# A Nanobody Against a Deazaflavin-Dependent Nitroreductase

The target is a deazaflavin-dependent nitroreductase from Chloroflexota, and the binder is a nanobody, a single antibody domain.

Target sequence: MTRSNSQPFTRWHVVLLKFLRKLITTTNIGLLRISRGRLGNSFLGVPVLLLTTTGRKSGQPRTQPLYFLESDSQLILVASNAGTAQDPSWLLNLCAQPIVTVNVRGQTRQMKGHVASPEEKAVLWPQLTQLFPQWQMMEDRSGRAFKVVVLESLN

Starting nanobody, the first template: QVQLQESGGGLVQAGGSLRLSCAASGSISDFDFVGWYRQAPGKQRELVAHSFSDGDTRYADSVKGRFTISRDNAKNTVYLQMNSLKPEDTAVYYCNAEIMVRDPLFISYWGQGTQVTVSS

Predicted complex (target, then binder):
Amino acid sequence: MTRSNSQPFTRWHVVLLKFLRKLITTTNIGLLRISRGRLGNSFLGVPVLLLTTTGRKSGQPRTQPLYFLESDSQLILVASNAGTAQDPSWLLNLCAQPIVTVNVRGQTRQMKGHVASPEEKAVLWPQLTQLFPQWQMMEDRSGRAFKVVVLESLN
Amino acid sequence: QVQLQESGGGLVQAGGSLRLSCAASGSISDFDFVGWYRQAPGKQRELVAHSFSDGDTRYADSVKGRFTISRDNAKNTVYLQMNSLKPEDTAVYYCNAEIMVRDPLFISYWGQGTQVTVSS
């Protein structure tokens, strides 16, 4: 079930939302880096981490904020890519180089990621959809099963 | 204000065709996702077809091969071509458009719906 808004809206409302989406992403990265984790470690009350992967074509670091679920000592990510049929670039980068950099609550460390097996996903998916029911709806619409990534400490 | 307005519904015999239109007062290219849902009496609203911003399309199994979603960005209109209609396709059809705030959060906008009735 999607959360809906049936009210009329203006073109400026849509343009403004897209602008704010870019600003929120840029601001979130900057706040976490400048404040050393004091600011920008959550969005709408849900924790956000910064994931840095190695671009598989460019070799350059690629950083984006993602919602995550903390389970035991692991950090759990969903490769939803806005519900499109394509996996996100960060997943492809992670599959090519599983050692990634993570900033959680201002602490930067390296972690190793793997794509969850179907058995692991079956255990994690109820917890993930309790956090965001939208992940189930988006998966149903996308025509693919979203991959779930488990990040573990390297020690 | 940007609004979504459906048209093209009506009564049609089984085996017939209809083309639904959804006109937006703004630009449909501004949305991350557009699609069609339907709701039959006593049932929950269900996805019929959707079109992603990257051009990919998806259909419910019950309509695959019979229905086609398409866009005309110049006219700010989304279409649903419905062929080989069956009585079980009878429903109110709704146009939907969405803006992603931060994956997986989005805002959905809906039209008011257009009735499609397929007689046997």

Every structure and every change in binding described here is a computer model's prediction, not an observation. Residue numbers simply count along each chain as shown, so they do not follow an antibody numbering scheme.

## Pro104 in CDR3, and Arg58 in CDR2

The first mutant changes proline 104 to leucine. In the template, Pro104 sits in CDR3 and packs against a largely aromatic patch of the target: Tyr67, Phe132, Gln134, Trp135 and Met138. The mutant ranks far worse than the template, which stays as it was. The model gives no reliable position for Leu104, so its contacts cannot be read. Both side chains are nonpolar, so polarity does not account for the drop; proline's compact, rigid ring may simply suit this patch better than leucine's longer, flexible chain.

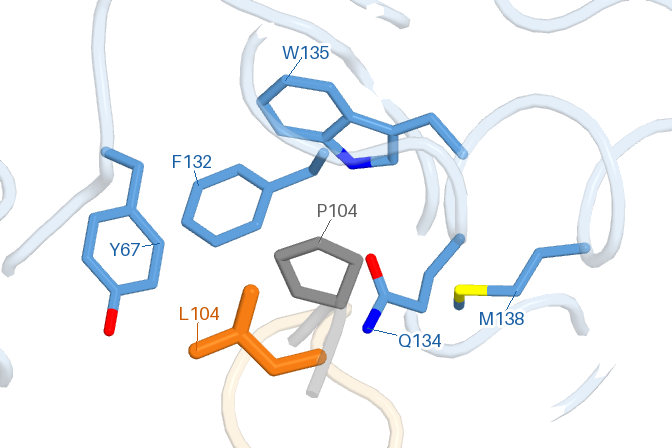
Proline 104 to leucine, laid onto the template's pose, with the old side chain in gray, the new one in orange and target residues Tyr67, Phe132, Gln134, Trp135 and Met138 in blue. Each close-up shows one of several predicted models, with close polar atoms joined by dashes; the description keeps to bonds found in a majority of the models.

The second mutant carries two mutations, arginine 58 to lysine and proline 104 to leucine. Arg58, in CDR2, packs on the target's Ser142 and Gly143, while Pro104 fills the same patch as before. This pair is also expected to hurt binding badly, and the template is kept. Neither new side chain is placed with confidence. Since the leucine alone already gives a large drop, this result says little about lysine 58.

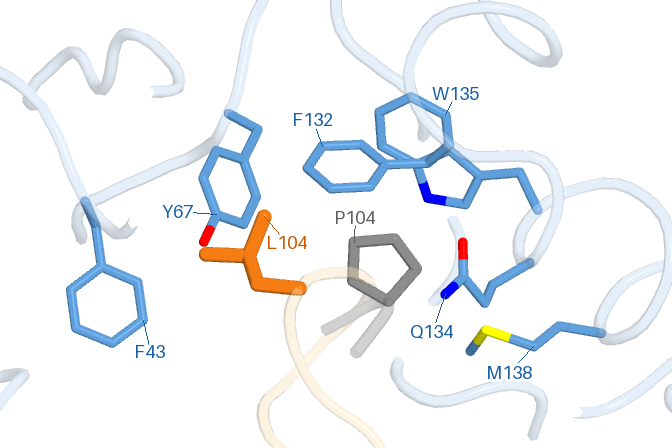
Proline 104 to leucine from the double mutant, laid onto the template's pose, with target residues including Tyr67, Phe132, Trp135 and Met138.

## Tyr109, at the end of CDR3

Next comes tyrosine 109 to valine. Tyr109 both hydrogen-bonds to and packs against His13 of the target. The mutant ranks worse, so the template does not change. The model does not settle on a dependable position for Val109. Valine is smaller, has no aromatic ring and cannot hydrogen-bond through its side chain, so it probably cannot replace what tyrosine does beside His13.

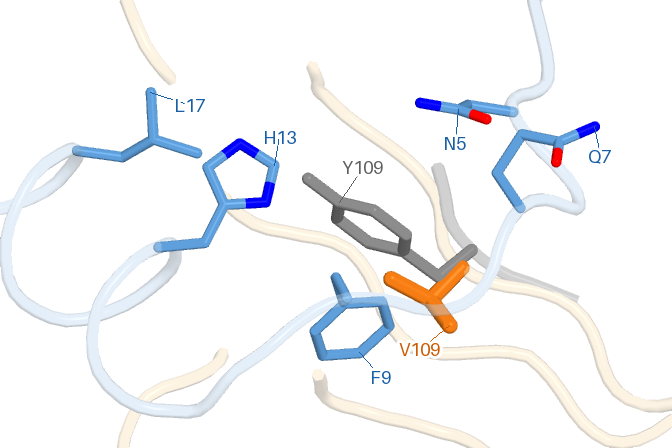
Tyrosine 109 to valine, laid onto the template's pose, near target residues Phe9, His13 and Leu17.

At the same position, another mutant changes tyrosine 109 to serine. The contacts at stake are again the hydrogen bond and the packing with the target's His13. In silico, serine underperforms the template too, and it is not carried forward. Its modelled position is also uncertain. Serine does keep a hydroxyl group, which suggests that a hydroxyl without the aromatic ring is not enough here.

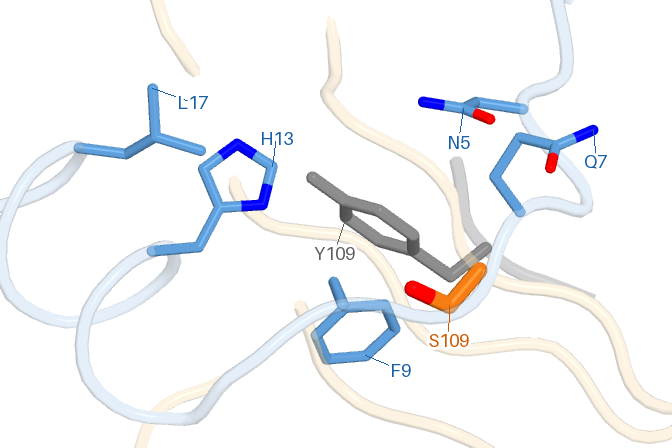
Tyrosine 109 to serine, laid onto the template's pose, near target residues Phe9, His13 and Leu17.

## The middle of CDR3: residues 100 to 102

Arg102 hydrogen-bonds to the target's Asn28 and lays its chain against Phe43, Pro65 and Tyr67. The mutation is arginine 102 to glycine. It is predicted to be far worse, and the template stays. No trustworthy pose emerges for Gly102, but glycine has no side chain with which to cover Phe43, Pro65 or Tyr67, and that is the likely cost.

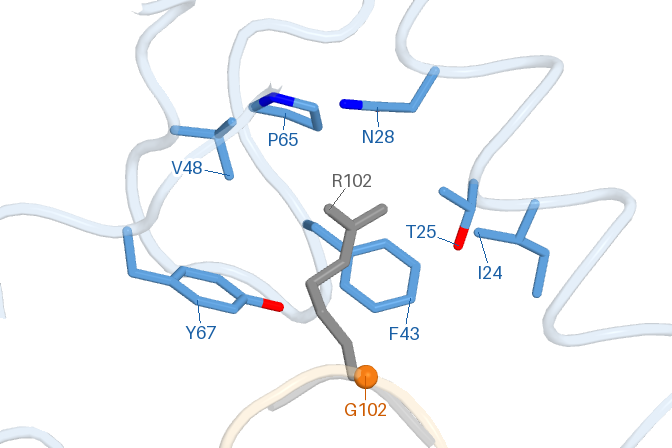
Arginine 102 to glycine, near target residues Asn28, Phe43, Pro65 and Tyr67.

Arginine 102 to leucine tests the same site, with the same hydrogen bond and packing contacts in play. This mutant ranks better and becomes the new template. Leu102 packs on the target's Phe43 and Tyr67. Nearby, the binder's Val101 now reaches Phe43 and Leu105 reaches Tyr67, while Arg58 loses its contact with Gly143. The hydrogen bond to Asn28 is gone, yet the prediction improves, probably because an uncharged, nonpolar side chain is better matched to Phe43 and Tyr67.

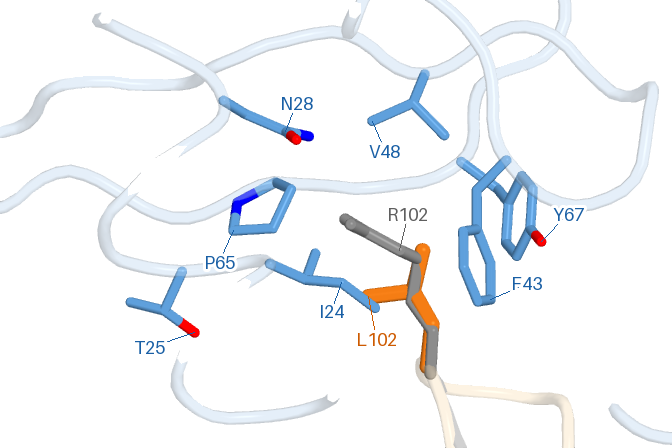
Arginine 102 to leucine, near target residues Asn28, Phe43, Pro65 and Tyr67.

Two neighbors change together in the next mutant: methionine 100 to phenylalanine and valine 101 to isoleucine. Met100 packs on the target's Ala82, and its backbone hydrogen-bonds to Arg21; Val101 packs on Phe43. The pair outperforms the template in silico, and both mutations are carried forward. Phe100 keeps the contacts of Met100 and adds packing on the target's Met138, while Ile101 stays against Phe43. Extra nonpolar surface is a plausible reason, but the two mutations are never separated, so neither can be given the credit.

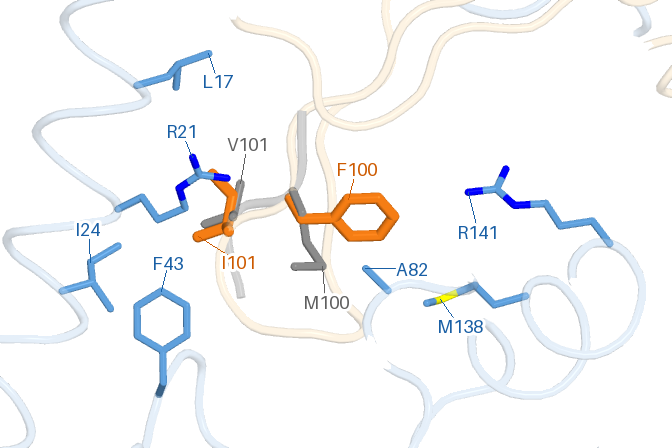
Methionine 100 to phenylalanine and valine 101 to isoleucine, near target residues Arg21, Phe43, Ala82 and Met138.

Position 102 is then revisited with leucine 102 to tyrosine. In the current template, Leu102 packs on the target's Phe43, Pro65 and Tyr67. The mutant ranks far worse, and leucine is retained. Oddly, Tyr102 is modelled touching the same three residues. Elsewhere, the backbone of the binder's Gln1 gains a hydrogen bond to Thr10, Phe31 and Tyr109 each lose packing on Phe9, and Arg58 loses a hydrogen bond to the backbone of Arg141. These modest shifts do not explain so large a drop, though tyrosine's greater bulk may be hard to fit.

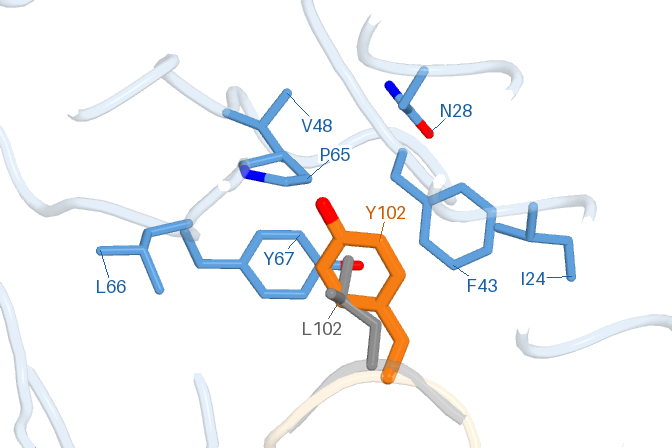
Leucine 102 to tyrosine, near target residues Phe43, Pro65 and Tyr67.

## CDR1: residues 26, 30 and 33

In CDR1, the mutation is aspartate 30 to methionine. Asp30 packs on Val14, part of a target helix that also carries Lys18. The mutant ranks about level with the template, which is kept. Met30 touches more of the helix, packing on Val14, Val15 and Lys18, and its backbone hydrogen-bonds to Lys18. More contact does not bring a better prediction; giving up a negative charge close to a lysine may offset the gain.

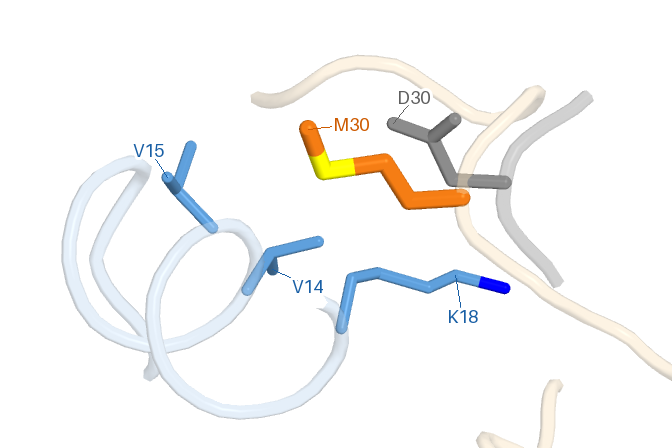
Aspartate 30 to methionine, near target residues Val14, Val15 and Lys18.

Glycine 26 to serine follows. Gly26 makes no lasting contact with the target. The predicted effect is close to nil, and the glycine stays. Ser26 packs on the target's Arg11, and the binder's Val2 picks up Val14, but Phe31 lets go of Phe9. These are small exchanges, and they may roughly cancel.

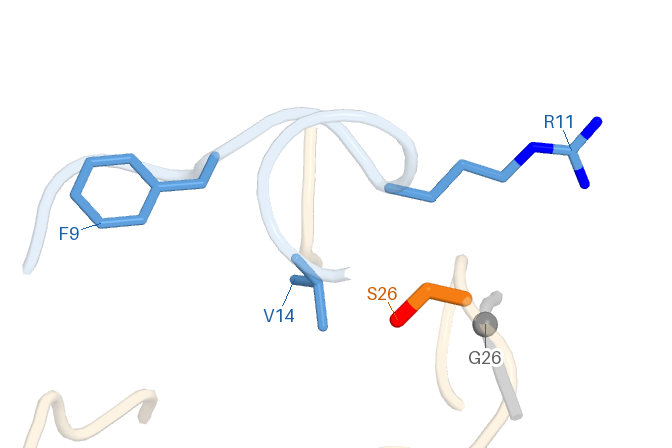
Glycine 26 to serine, near target residues Phe9, Arg11 and Val14.

Phe33 also belongs to CDR1, and its ring packs on the target's Arg141. The mutation is phenylalanine 33 to aspartate. This one is expected to hurt severely, so the template is unchanged. The position of Asp33 is too uncertain to interpret. A negative charge might seem a natural partner for arginine, but here it evidently does not make up for losing a large nonpolar surface.

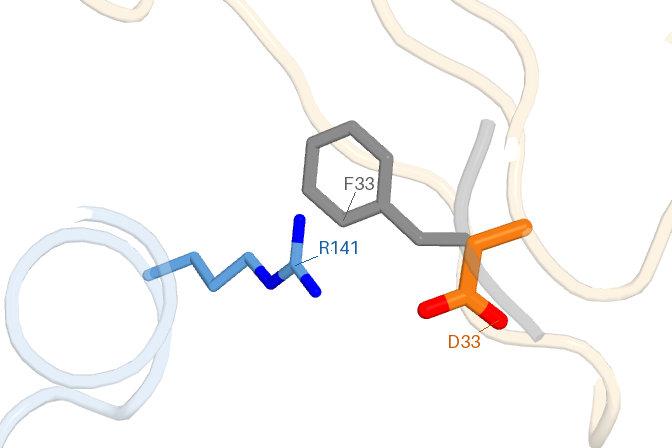
Phenylalanine 33 to aspartate, near target residue Arg141.

## Along CDR3: residues 99, 105 and 109

Isoleucine 99 to leucine is a change of shape more than of chemistry. Ile99 packs on the target's Leu17 and Lys18. The mutant and the template come out about equal, and isoleucine remains. Leu99 keeps Lys18 but loses Leu17. The two side chains have the same size and the same nonpolar character, which may be why the prediction hardly moves.

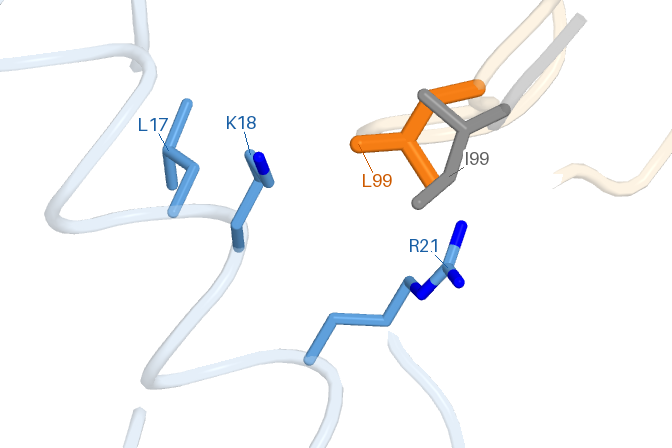
Isoleucine 99 to leucine, near target residues Leu17, Lys18 and Arg21.

The following mutant combines leucine 105 to histidine with tyrosine 109 to lysine. Leu105 packs on the target's Tyr67 and Phe132; Tyr109 packs on Phe9 and His13 and hydrogen-bonds to His13. Together the mutations rank worse, and neither is kept. His105 is well engaged, packing on Leu44, Tyr67 and Phe132 and hydrogen-bonding to Tyr67, whereas Lys109 holds no steady contact. The whole pose shifts: the binder's Asp103 gains a hydrogen bond to Trp135, Phe31 loses Phe9, and Arg58 loses its hydrogen bond to the backbone of Arg141. The loss of Tyr109 fits the earlier results with valine and serine, but this mutant cannot show how much histidine 105 contributes.

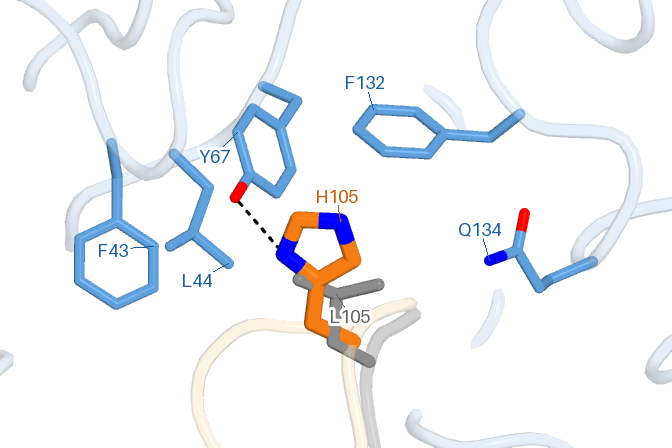
Leucine 105 to histidine from the double mutant, near target residues Leu44, Tyr67 and Phe132.

## Facing the target's Arg141: residues 98 and 33

Glu98 of CDR3 forms a salt bridge with the target's Arg141, while Phe100 packs on Ala82 and Met138 and hydrogen-bonds to Arg21 through its backbone. The next mutant changes glutamate 98 to leucine and phenylalanine 100 to methionine. It ranks far worse, and the template holds. Neither new side chain has a reliable modelled position. Leucine cannot form a salt bridge with Arg141, which is a likely part of the cost, but the share due to methionine 100 is not isolated.

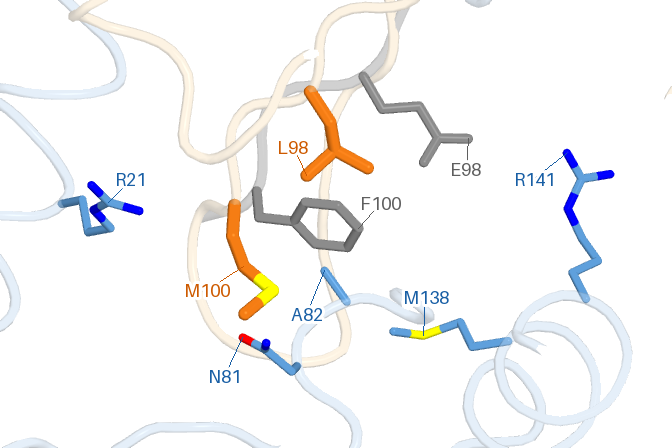
Glutamate 98 to leucine and phenylalanine 100 to methionine, near target residues Arg21, Ala82, Met138 and Arg141.

Phe33 packs on the same arginine, and it is now tested as phenylalanine 33 to methionine. The mutant is predicted to be worse, though not by as much as the aspartate mutant, and phenylalanine stays. Met33 makes only marginal contact with Arg141. Methionine is nonpolar but lacks the broad aromatic ring, so both results at this position suggest that the ring matters.

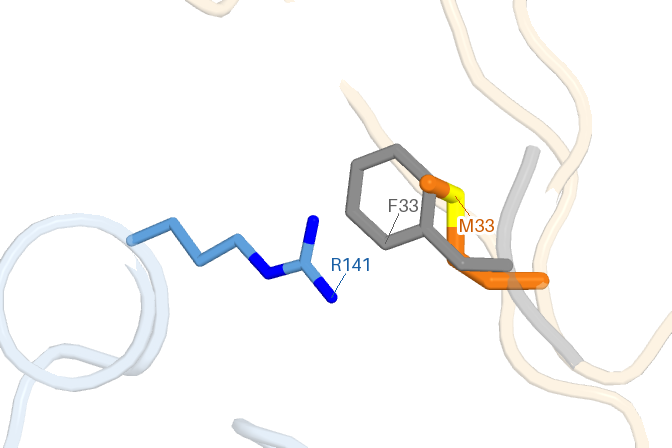
Phenylalanine 33 to methionine, near target residue Arg141.

Glutamate 98 to tyrosine is paired with leucine 102 to isoleucine. Glu98 still bridges to the target's Arg141, and Leu102 still packs on Phe43, Pro65 and Tyr67. In silico, the pair underperforms by a wide margin, and both original residues are kept. The model is unsure where either new side chain lies. Once again the negative charge facing Arg141 is gone, which probably hurts, but the effect of isoleucine 102 cannot be told apart from it.

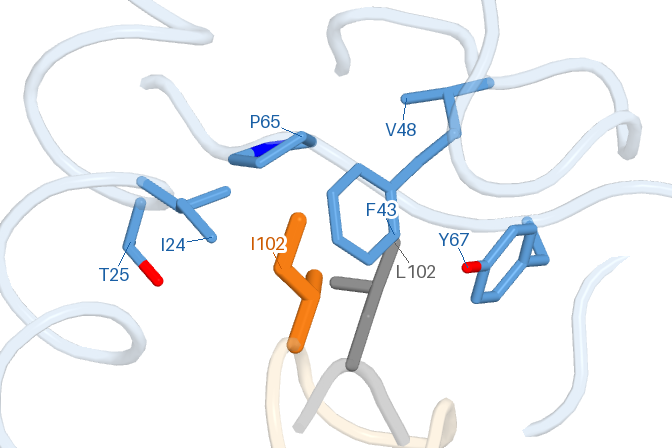
Leucine 102 to isoleucine from the double mutant, near target residues Phe43, Pro65 and Tyr67.

## CDR2: residues 52, 56 and 58

Moving to CDR2, one mutant changes aspartate 56 to asparagine and arginine 58 to lysine. The side chain of Asp56 hydrogen-bonds to the backbone of the target's Ala85. Arg58 does the same to the backbones of Arg141 and Ser142, and packs on Ser142 and Gly143. The prediction is essentially unchanged, and the template is kept. Asn56 only grazes Ala85 and Gln86, and Lys58 packs on Ser142 alone. The model thus loses several contacts at little predicted cost, which the contacts themselves do not explain.

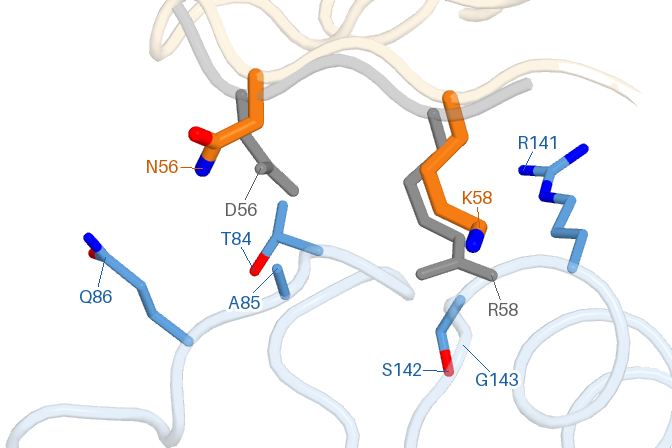
Aspartate 56 to asparagine and arginine 58 to lysine, near target residues Ala85, Gln86, Ser142 and Gly143.

Phe52, also in CDR2, packs on Gly83 and Thr84 in a loop of the target. The mutation is phenylalanine 52 to threonine. It ranks better than the template and is carried forward. Thr52 still packs on Thr84, and the binder's Asp54 now joins it there, although Phe31 loses Phe9. A small, partly polar side chain may suit this loop of small residues better than a large aromatic one.

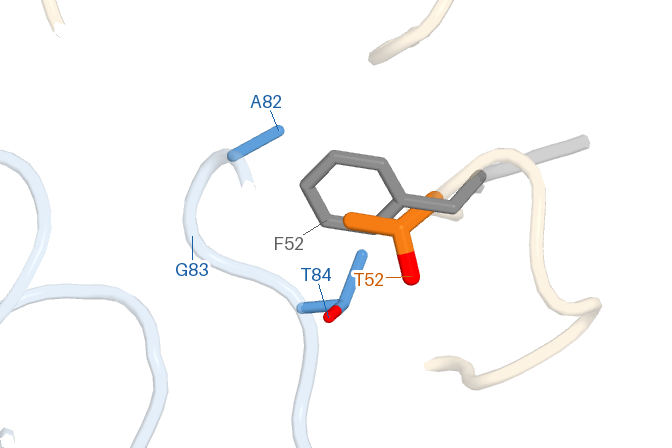
Phenylalanine 52 to threonine, near target residues Ala82, Gly83 and Thr84.

## The final design

The last template is the best design overall. It differs from the starting nanobody by four mutations: phenylalanine 52 to threonine, methionine 100 to phenylalanine, valine 101 to isoleucine and arginine 102 to leucine. It is predicted to rank far better than the start, although confidence in its modelled interface is only moderate.

Final nanobody: QVQLQESGGGLVQAGGSLRLSCAASGSISDFDFVGWYRQAPGKQRELVAHSTSDGDTRYADSVKGRFTISRDNAKNTVYLQMNSLKPEDTAVYYCNAEIFILDPLFISYWGQGTQVTVSS

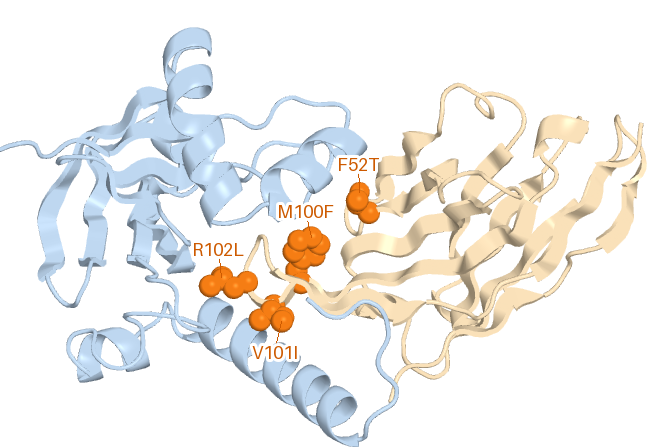
The whole final complex, with the target in pale blue, the binder in pale orange and the side chains that differ from the start as orange spheres.

## What this target wants from a binder

The predictions favor a CDR3 that covers the target's nonpolar and aromatic surface. Proline at 104 should stay against Tyr67, Phe132, Trp135 and Met138, since leucine is predicted to cost a great deal. At 102, leucine is the best choice tried against Phe43, Pro65 and Tyr67: arginine ranks lower, glycine and tyrosine are far worse, and isoleucine was tried only alongside the loss of Glu98. Phenylalanine 100 and isoleucine 101 are favored as a pair, with their separate shares unknown.

Around the target's Arg141, the predictions favor an aromatic ring at 33, where methionine is worse and aspartate much worse. They also point to a negative charge at 98, though with some doubt, because both mutants lacking it carried a second mutation. At 109, tyrosine is preferred beside His13; valine and serine both rank worse, as does lysine in combination with histidine 105.

In CDR2, a small side chain such as threonine at 52 is favored over a bulky aromatic one near Gly83 and Thr84. Positions 26, 30 and 99 tolerate the single changes tried, as does the pair at 56 and 58, so they look like less rewarding places to seek gains. Asp32, modelled in a salt bridge with Arg21, and Asp103, hydrogen-bonded to Ser80 and to the backbones of Asn81 and Ala82, were never varied; keeping them is sensible, but their importance is untested.

The things to avoid, then, are removing the side chain at 102 or enlarging it to tyrosine, replacing Pro104 with leucine, and giving up the ring at 33 or 109. Contact counting alone is also a poor guide: tyrosine 102 keeps its neighbors and is still predicted to fail, while methionine 30 gains some and goes nowhere.